# Nanobody swaps against antibiotic biosynthesis monooxygenase

Target, antibiotic biosynthesis monooxygenase from Mycobacteriaceae: MQGGATGQTVAMMVIMNAFVSVYVDWAATEHDVRAAIATLPKPVGVSLVAVAATSDTFGCRTAVDLIGSFDEARQGRHIARHYATQLSAALGLPAFALSDLILADNSEW

Starting nanobody, numbered sequentially: QVQLVESGGGLVQAGGSLRLSCAASGSILSINNVGWYRQAPGKQRELVAAIATDGDTWYADSVKGRFTLSRDNAKNTVYLQMNSLKPEDTAVYYCNVLRWLKYWGQGTQVTVSS

Predicted structure:
């Protein structure tokens, strides 16, 4: 029976100025990360992809901040995870959404 | 611990200009992507401008063309030049490393009068 007409309220997107971050495995150099980023499309809503050093956190020394206008609460983790997958493929090294690293390590930033 | 010191705020008439400074110890601001945020009374803190380590910048639509973010890596200082100020720019302004959500300075008050 196709009785799936639930009374679901229309979901509202809350677009706001935001960023999400991806951390890249220690083996990746900042130079290689910058080169890989240059080959990747920016996610929808992201207008600046910016590289920074980390403090050797989570076995990573390079971070990538994805800055723009998007619904951080609903889309942020997906944006970061999808970009991490693409960056990892381009580098041949692991890359991780920062939100996933924080949850796994029970750390606060 | 890390300390962030914002300065340069004040009272200014609409249409005026202010230059905010953000200082931190060591090389923290030179090796990181840095954001400027503002918080008006009763509102959430919002990101208004960011500068990447390579100098690329991003601006919220509400401030594009009026605000300019720059970095002096030799001084480990980031500046926010605010021109054509409007009353809706009134807020406490904060700088921080984008990934750092727990370390905040006291901010600097900007008040724009008509």
């Amino acid at each position: 029976m196709q009785g799936g007409a639930t009374g679901q309220t229309v979901a509202m997107m809350v677009i706001m100025n935001a960023f999400v971050s991806v951390y890249v495995d220690w083996a990746a150099t900042e130079h290689d990360v910058r080169a890989a980023i240059a080959t990747l499309p920016k996610p929808v809503g992201v207008s600046l992809v910016a590289v920074a050093a980390t403090s050797d956190t989570f076995g990573c020394r390079t971070a990538v901040d994805l800055i723009g206008s998007f619904d951080e609460a609903r889309q942020g983790r997906h944006i970061a995870r999808h970009y991490a997958t693409q960056l990892s493929a381009a580098l041949g090294l692991p890359a991780f959404a920062l939100s996933d690293l924080i949850l796994a390590d029970n750390s606060e930033w | 611990q890390v300390q962030l010191v914002e300065s340069g705020g004040g009272l200014v008439q609409a249409g005026g200009s202010l230059r905010l400074s953000c200082a931190a110890s060591g090389s923290i601001l030179s090796i990181n992507n840095v954001g400027w945020y503002r918080q008006a009374p009763g509102k959430q803190r919002e990101l208004v401008a960011a500068i990447a380590t390579d100098g690329d910048t991003w601006y919220a639509d509400s401030v594009k063309g009026r605000f300019t973010l720059s970095r002096d890596n030799a001084k480990n200082t980031v500046y926010l030049q605010m021109n054509s100020l409007k009353p809706e720019d009134t807020a406490v302004y904060y700088c921080n490393v984008l990934r750092w959500l727990k370390y905040w300075g006291q901010g600097t008050q900007v008040t724009v009068s008509s």

All structures and outcomes here are computed predictions, untested by experiment.

## The CDR3 and CDR2 contacts

Does Lys102→Val make the binder less effective at binding? Yes, it is predicted to be less effective than the starting design, which remains the baseline. Lys102 rests against the target's Glu108 and Trp109, whereas the short, uncharged valine finds no lasting partner. The binder's Arg99 also loses its hydrogen bond to target Tyr23.

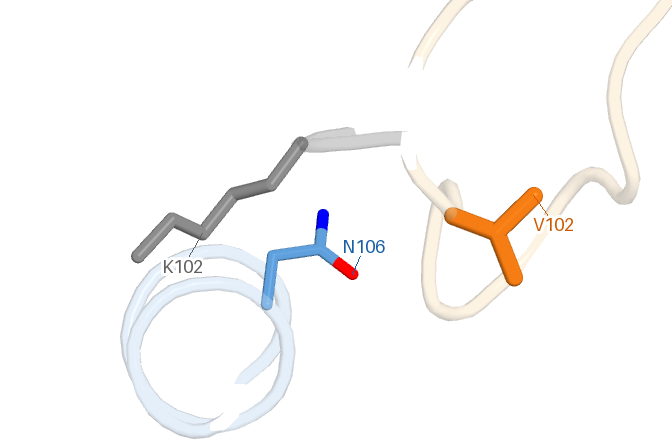
Lys102→Val near target Asn106, with the old binder laid onto the new pose (old side chain gray, new orange, target residues blue). These views use one predicted model apiece and draw its polar contacts as dashes; a bond that most other predictions lack is treated as absent in the text.

Does Asp54→Trp/Arg99→Lys make the binder stickier? No, it is predicted to be far less sticky. Asp54 forms a salt bridge with target Arg34, while Arg99 lies against target Ser21, Tyr23 and Ala63. Tryptophan cannot supply the negative charge, but the variant has no reliable placement, and neither swap can be blamed alone.

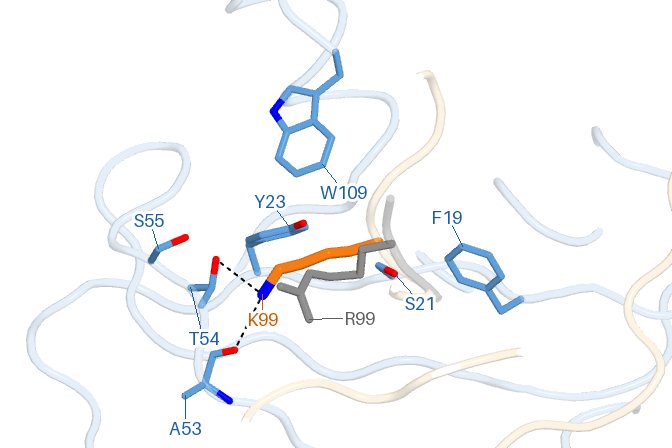
Arg99→Lys near target Phe19, Ser21 and Tyr23.

Is Trp58→Ser/Leu98→Arg good or bad for binding? Very bad, by prediction. Trp58 covers target Asn17, Leu48, Ile67 and Gly68, and Leu98 meets target Phe19, Asp65 and Ile67. The variant's position is uncertain, but removing a large ring and adding a charge plausibly spoils both patches.

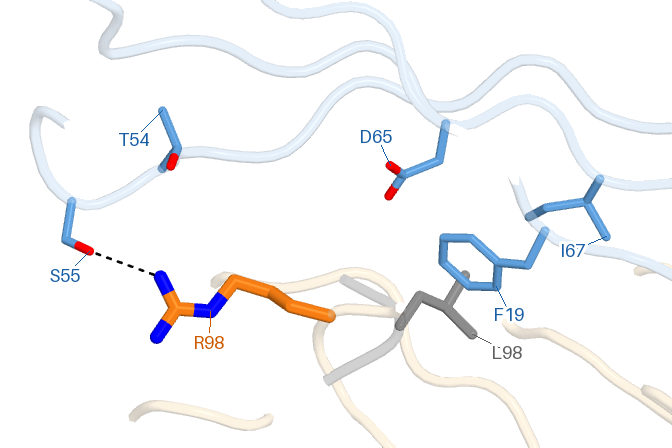
Leu98→Arg near target Phe19, Asp65 and Ile67.

## Around the target's Asp65 and Leu48

Does Asn33→Leu make the association less stable? Yes, the modelled association is far less stable. In CDR1, Asn33 hydrogen-bonds to the target's Asp65 and Ala50 backbone. Leucine's side chain can make neither bond, which probably explains why no dependable binding position emerges.

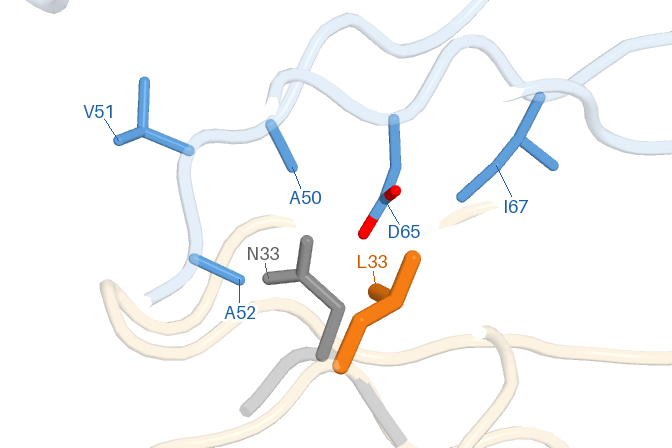
Asn33→Leu near target Ala50 and Asp65.

Is Leu98→Ile an improvement or a regression? Neither: predicted binding is on par, and the baseline keeps leucine. Isoleucine meets the same target residues, Phe19, Asp65 and Ile67, suggesting that the site tolerates different branching in a nonpolar side chain of this size.

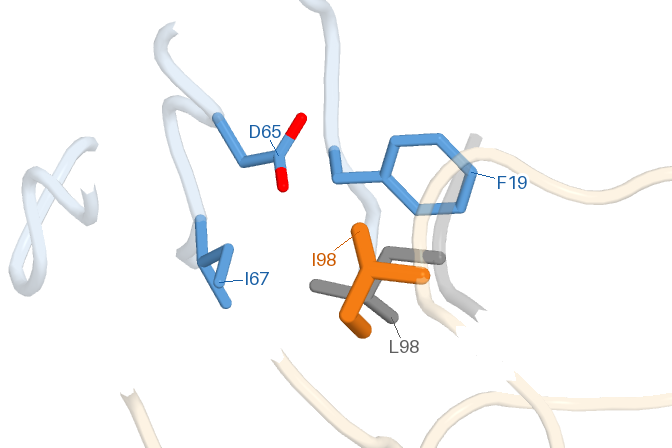
Leu98→Ile beside target Phe19, Asp65 and Ile67.

Does Asp56→Pro make the binder less effective? No, it is predicted to bind far more effectively and becomes the baseline. Asp56 sits against target Leu48, which proline only grazes, so contacts do not explain the gain. Proline may stiffen CDR2, or it may help to remove a charge beside a nonpolar residue.

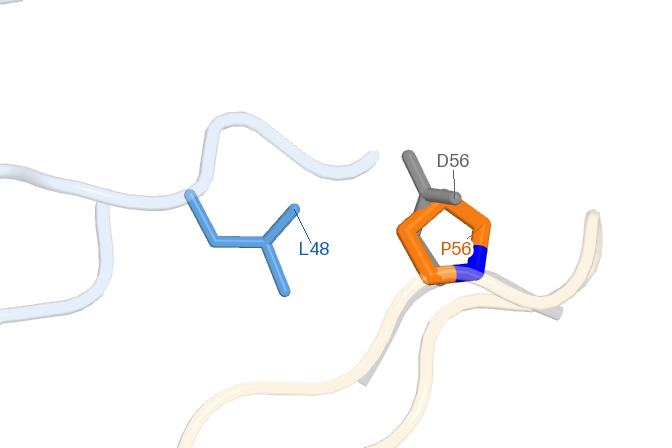
Asp56→Pro beside target Leu48.

Is the binder stickier with Asn33→Gln/Leu98→Gln? No, it is computed to be much less sticky, with no trustworthy placement. Glutamine may be too long to reproduce Asn33's hydrogen bonds and too polar to replace Leu98 against target Phe19 and Ile67. The two effects cannot be separated.

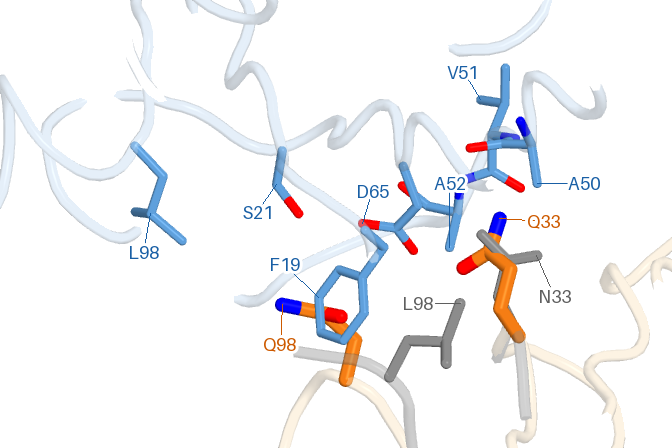
Asn33→Gln/Leu98→Gln laid onto the earlier pose, near target Phe19, Ala50 and Asp65.

## CDR2 and its neighboring loops

Good or bad for binding: Pro56→Leu/Leu101→Ile? The prediction is very bad. Leu56 presses more closely on target Leu48, but position 101 loses its faint contact with target Phe19, and the binder's Trp58 loses its hydrogen bond to target Ser47. Giving up proline's rigidity may contribute, although neither swap is tested alone.

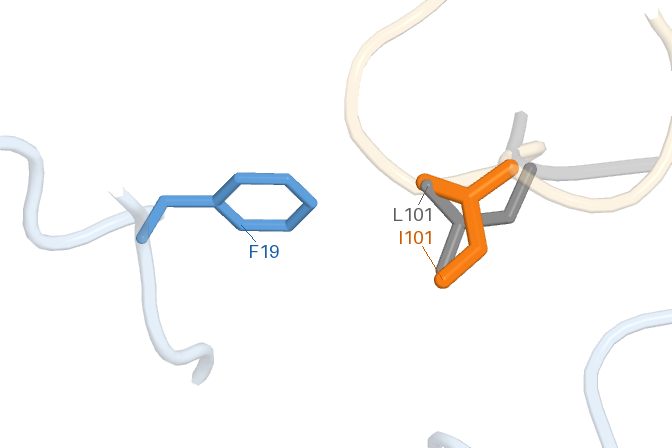
Leu101→Ile near target Phe19.

Does Trp58→His/Arg99→Ile destabilize the association? Yes, predicted stability falls sharply. His58 keeps tryptophan's partners and adds a hydrogen bond to target Asn17, while the binder's Pro56 settles against target Leu48. Ile99, however, only skims the surface, losing arginine's close packing and its hydrogen bond, in this baseline, to the target's Ala53 backbone. That points toward position 99 without isolating it.

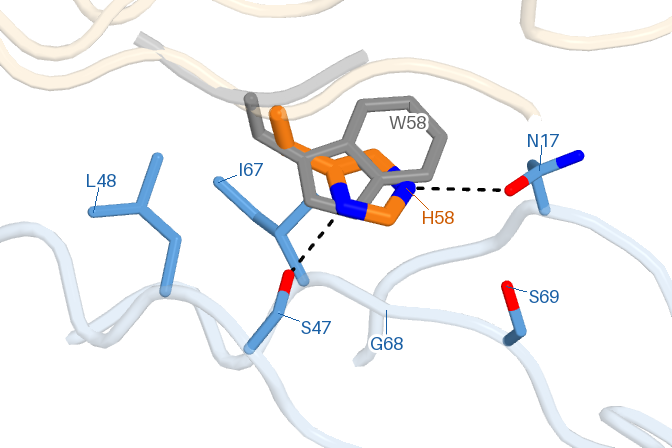
Trp58→His among target Asn17, Ser47, Leu48 and Ile67.

Is Asn32→His/Asn33→Phe a step forward or back? It is a long step back in predicted binding, and the variant cannot be placed reliably. Asn32 only brushes target Ala52 and Ala53, so the likelier cause is replacing Asn33's hydrogen-bonding amide with a bulky ring.

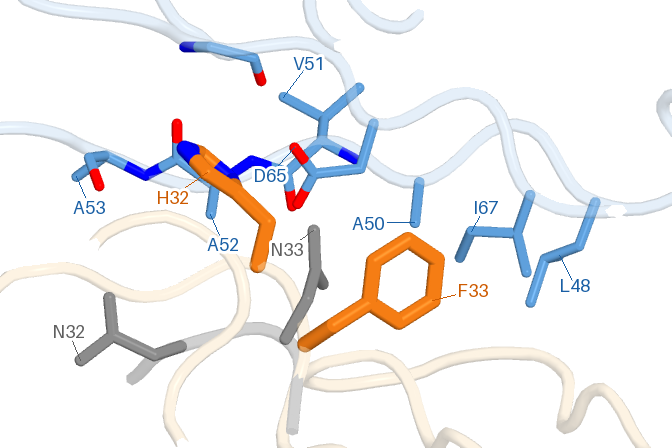
Asn32→His/Asn33→Phe laid onto the earlier pose, near target Ala50, Ala52, Ala53 and Asp65.

Does Asp54→Trp/Thr57→Val leave the binder less effective? Yes, it is expected to bind far less effectively. Trp54 lies against target Arg34, Ala50 and Val51, but Arg34 loses both the salt bridge and its hydrogen bond with the binder's Thr53. Position 57 grazes target Leu48 either way, so the lost polar contacts probably matter most.

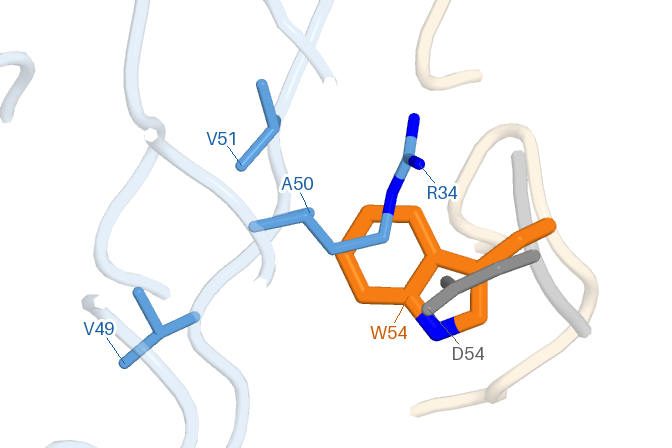
Asp54→Trp beside target Arg34, Ala50 and Val51.

## Across the target's strands

Does Ile31→Asp/Trp58→Phe make the binder stickier? Yes, it is predicted to be stickier, and both swaps join the baseline. Ile31 lightly touches target Ala52, and Asp31 adds only a faint contact with target Ala53. Phe58 still covers target Asn17, Ile67 and Gly68, but gives up the Leu48 contact and Ser47 hydrogen bond. Those two appear dispensable, though the contacts explain neither the gain nor which swap supplies it.

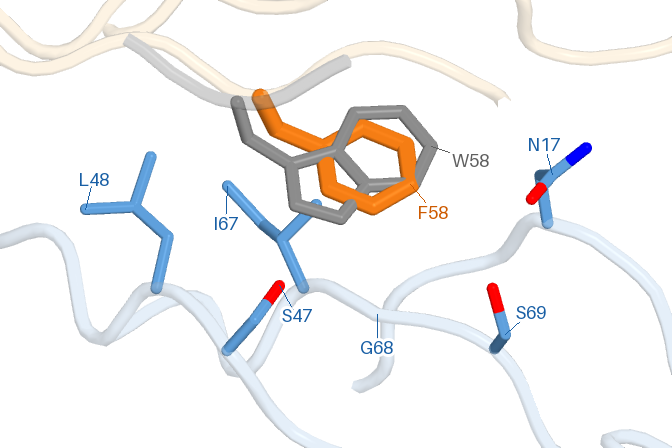
Trp58→Phe among target Asn17, Ser47, Ile67 and Gly68.

Is Asp31→Asn/Leu101→Met good or bad for binding? Neither, by prediction, so the baseline stands. Asn31 brushes the same two target alanines, suggesting that charge is not essential there. Met101 keeps leucine's nonpolar contact with target Phe19 but drops the one with Trp109.

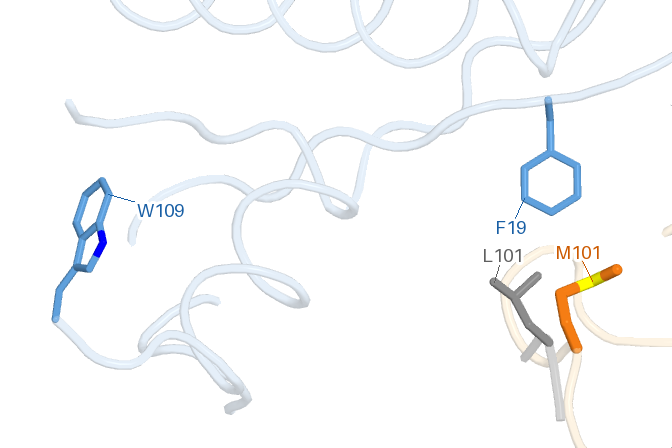
Leu101→Met near target Phe19 and Trp109.

Is the association less stable with Asn32→Leu/Asn33→Tyr? Yes, it is computed to be far less stable, with no dependable arrangement. Asn32 again has little contact to lose. Tyrosine can hydrogen-bond, but is probably too large to do so where Asn33 fits against target Ala50 and Asp65.

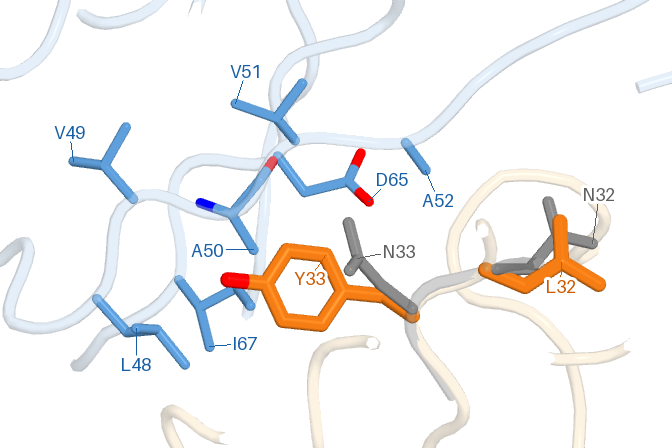
Asn32→Leu/Asn33→Tyr laid onto the earlier pose, near target Ala50, Ala52 and Asp65.

Is Leu98→Tyr an improvement or a regression? It is a large regression in predicted binding. Tyrosine retains the contact with target Phe19 but loses Asp65 and Ile67. Since isoleucine is tolerated, the ring's bulk or its polar hydroxyl probably suits this site poorly.

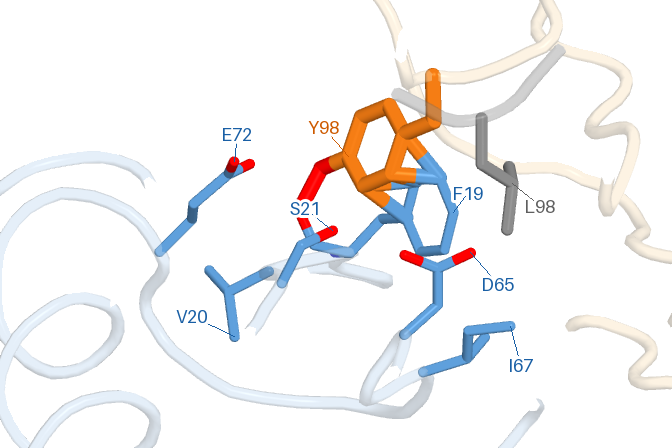
Leu98→Tyr near target Phe19, Asp65 and Ile67.

Does Phe58→Arg/Leu98→Phe give a stickier binder? No, it is predicted to be far less sticky, and its position is uncertain. Arginine brings a flexible, charged chain where a flat ring covers target Asn17, Ile67 and Gly68. Phenylalanine may crowd Leu98's site beside target Phe19. Either swap could be responsible.

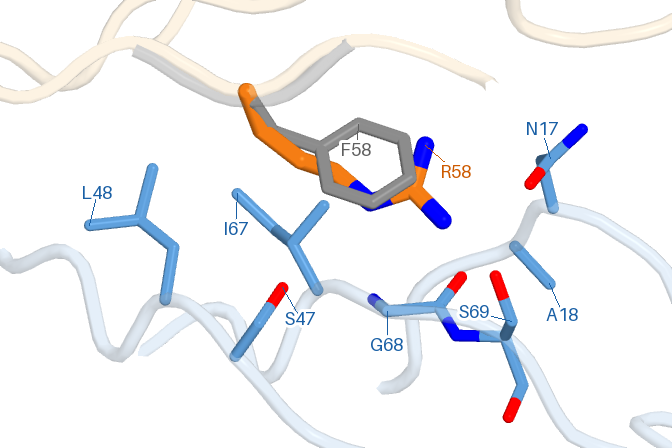
Phe58→Arg laid onto the earlier pose, near target Asn17, Ile67 and Gly68.

## The whole interface

The best design carries Ile31→Asp/Asp56→Pro/Trp58→Phe. It is predicted to bind far better than the start, with a confidently modelled interface.

Final sequence: QVQLVESGGGLVQAGGSLRLSCAASGSILSDNNVGWYRQAPGKQRELVAAIATDGPTFYADSVKGRFTLSRDNAKNTVYLQMNSLKPEDTAVYYCNVLRWLKYWGQGTQVTVSS

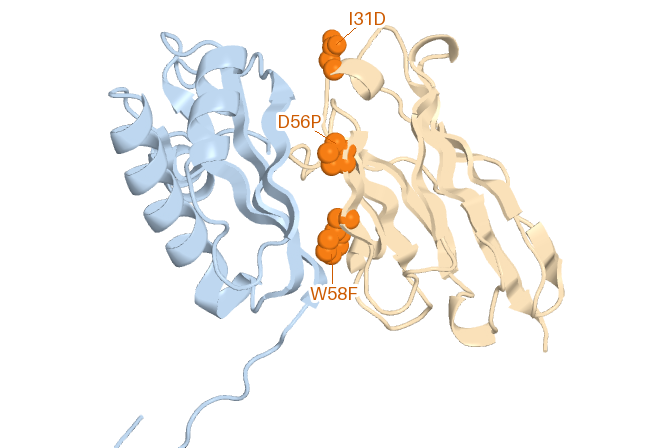
The final complex, with the target pale blue, the binder pale orange and the changed side chains as orange spheres.

The predictions favor two polar anchors on the binder: Asn33, bonded to the target's Ala50 backbone and Asp65, and the Thr53–Asp54 pair, which holds target Arg34. They also favor leucine or isoleucine at 98 against target Phe19 and Ile67, and an aromatic ring at 58, phenylalanine in the best design, over target Asn17, Ile67 and Gly68. The binder's framework residues Leu47 and Ala60 also meet target Asn17.

In CDR3, the predictions favor long, positive side chains: Arg99 and Lys102 form salt bridges with target Asp65 and Glu108, respectively. Between them, nonpolar Leu101 rests on target Phe19 and Trp109. In CDR2, proline at 56 gives the clearest gain despite making little contact.

The changes to avoid, by these predictions, are replacing Asn33, putting aromatic or polar residues at 98, and trading the charged contacts for nonpolar ones. Serine, histidine and arginine at 58 are also suspect, though each appears only alongside another swap.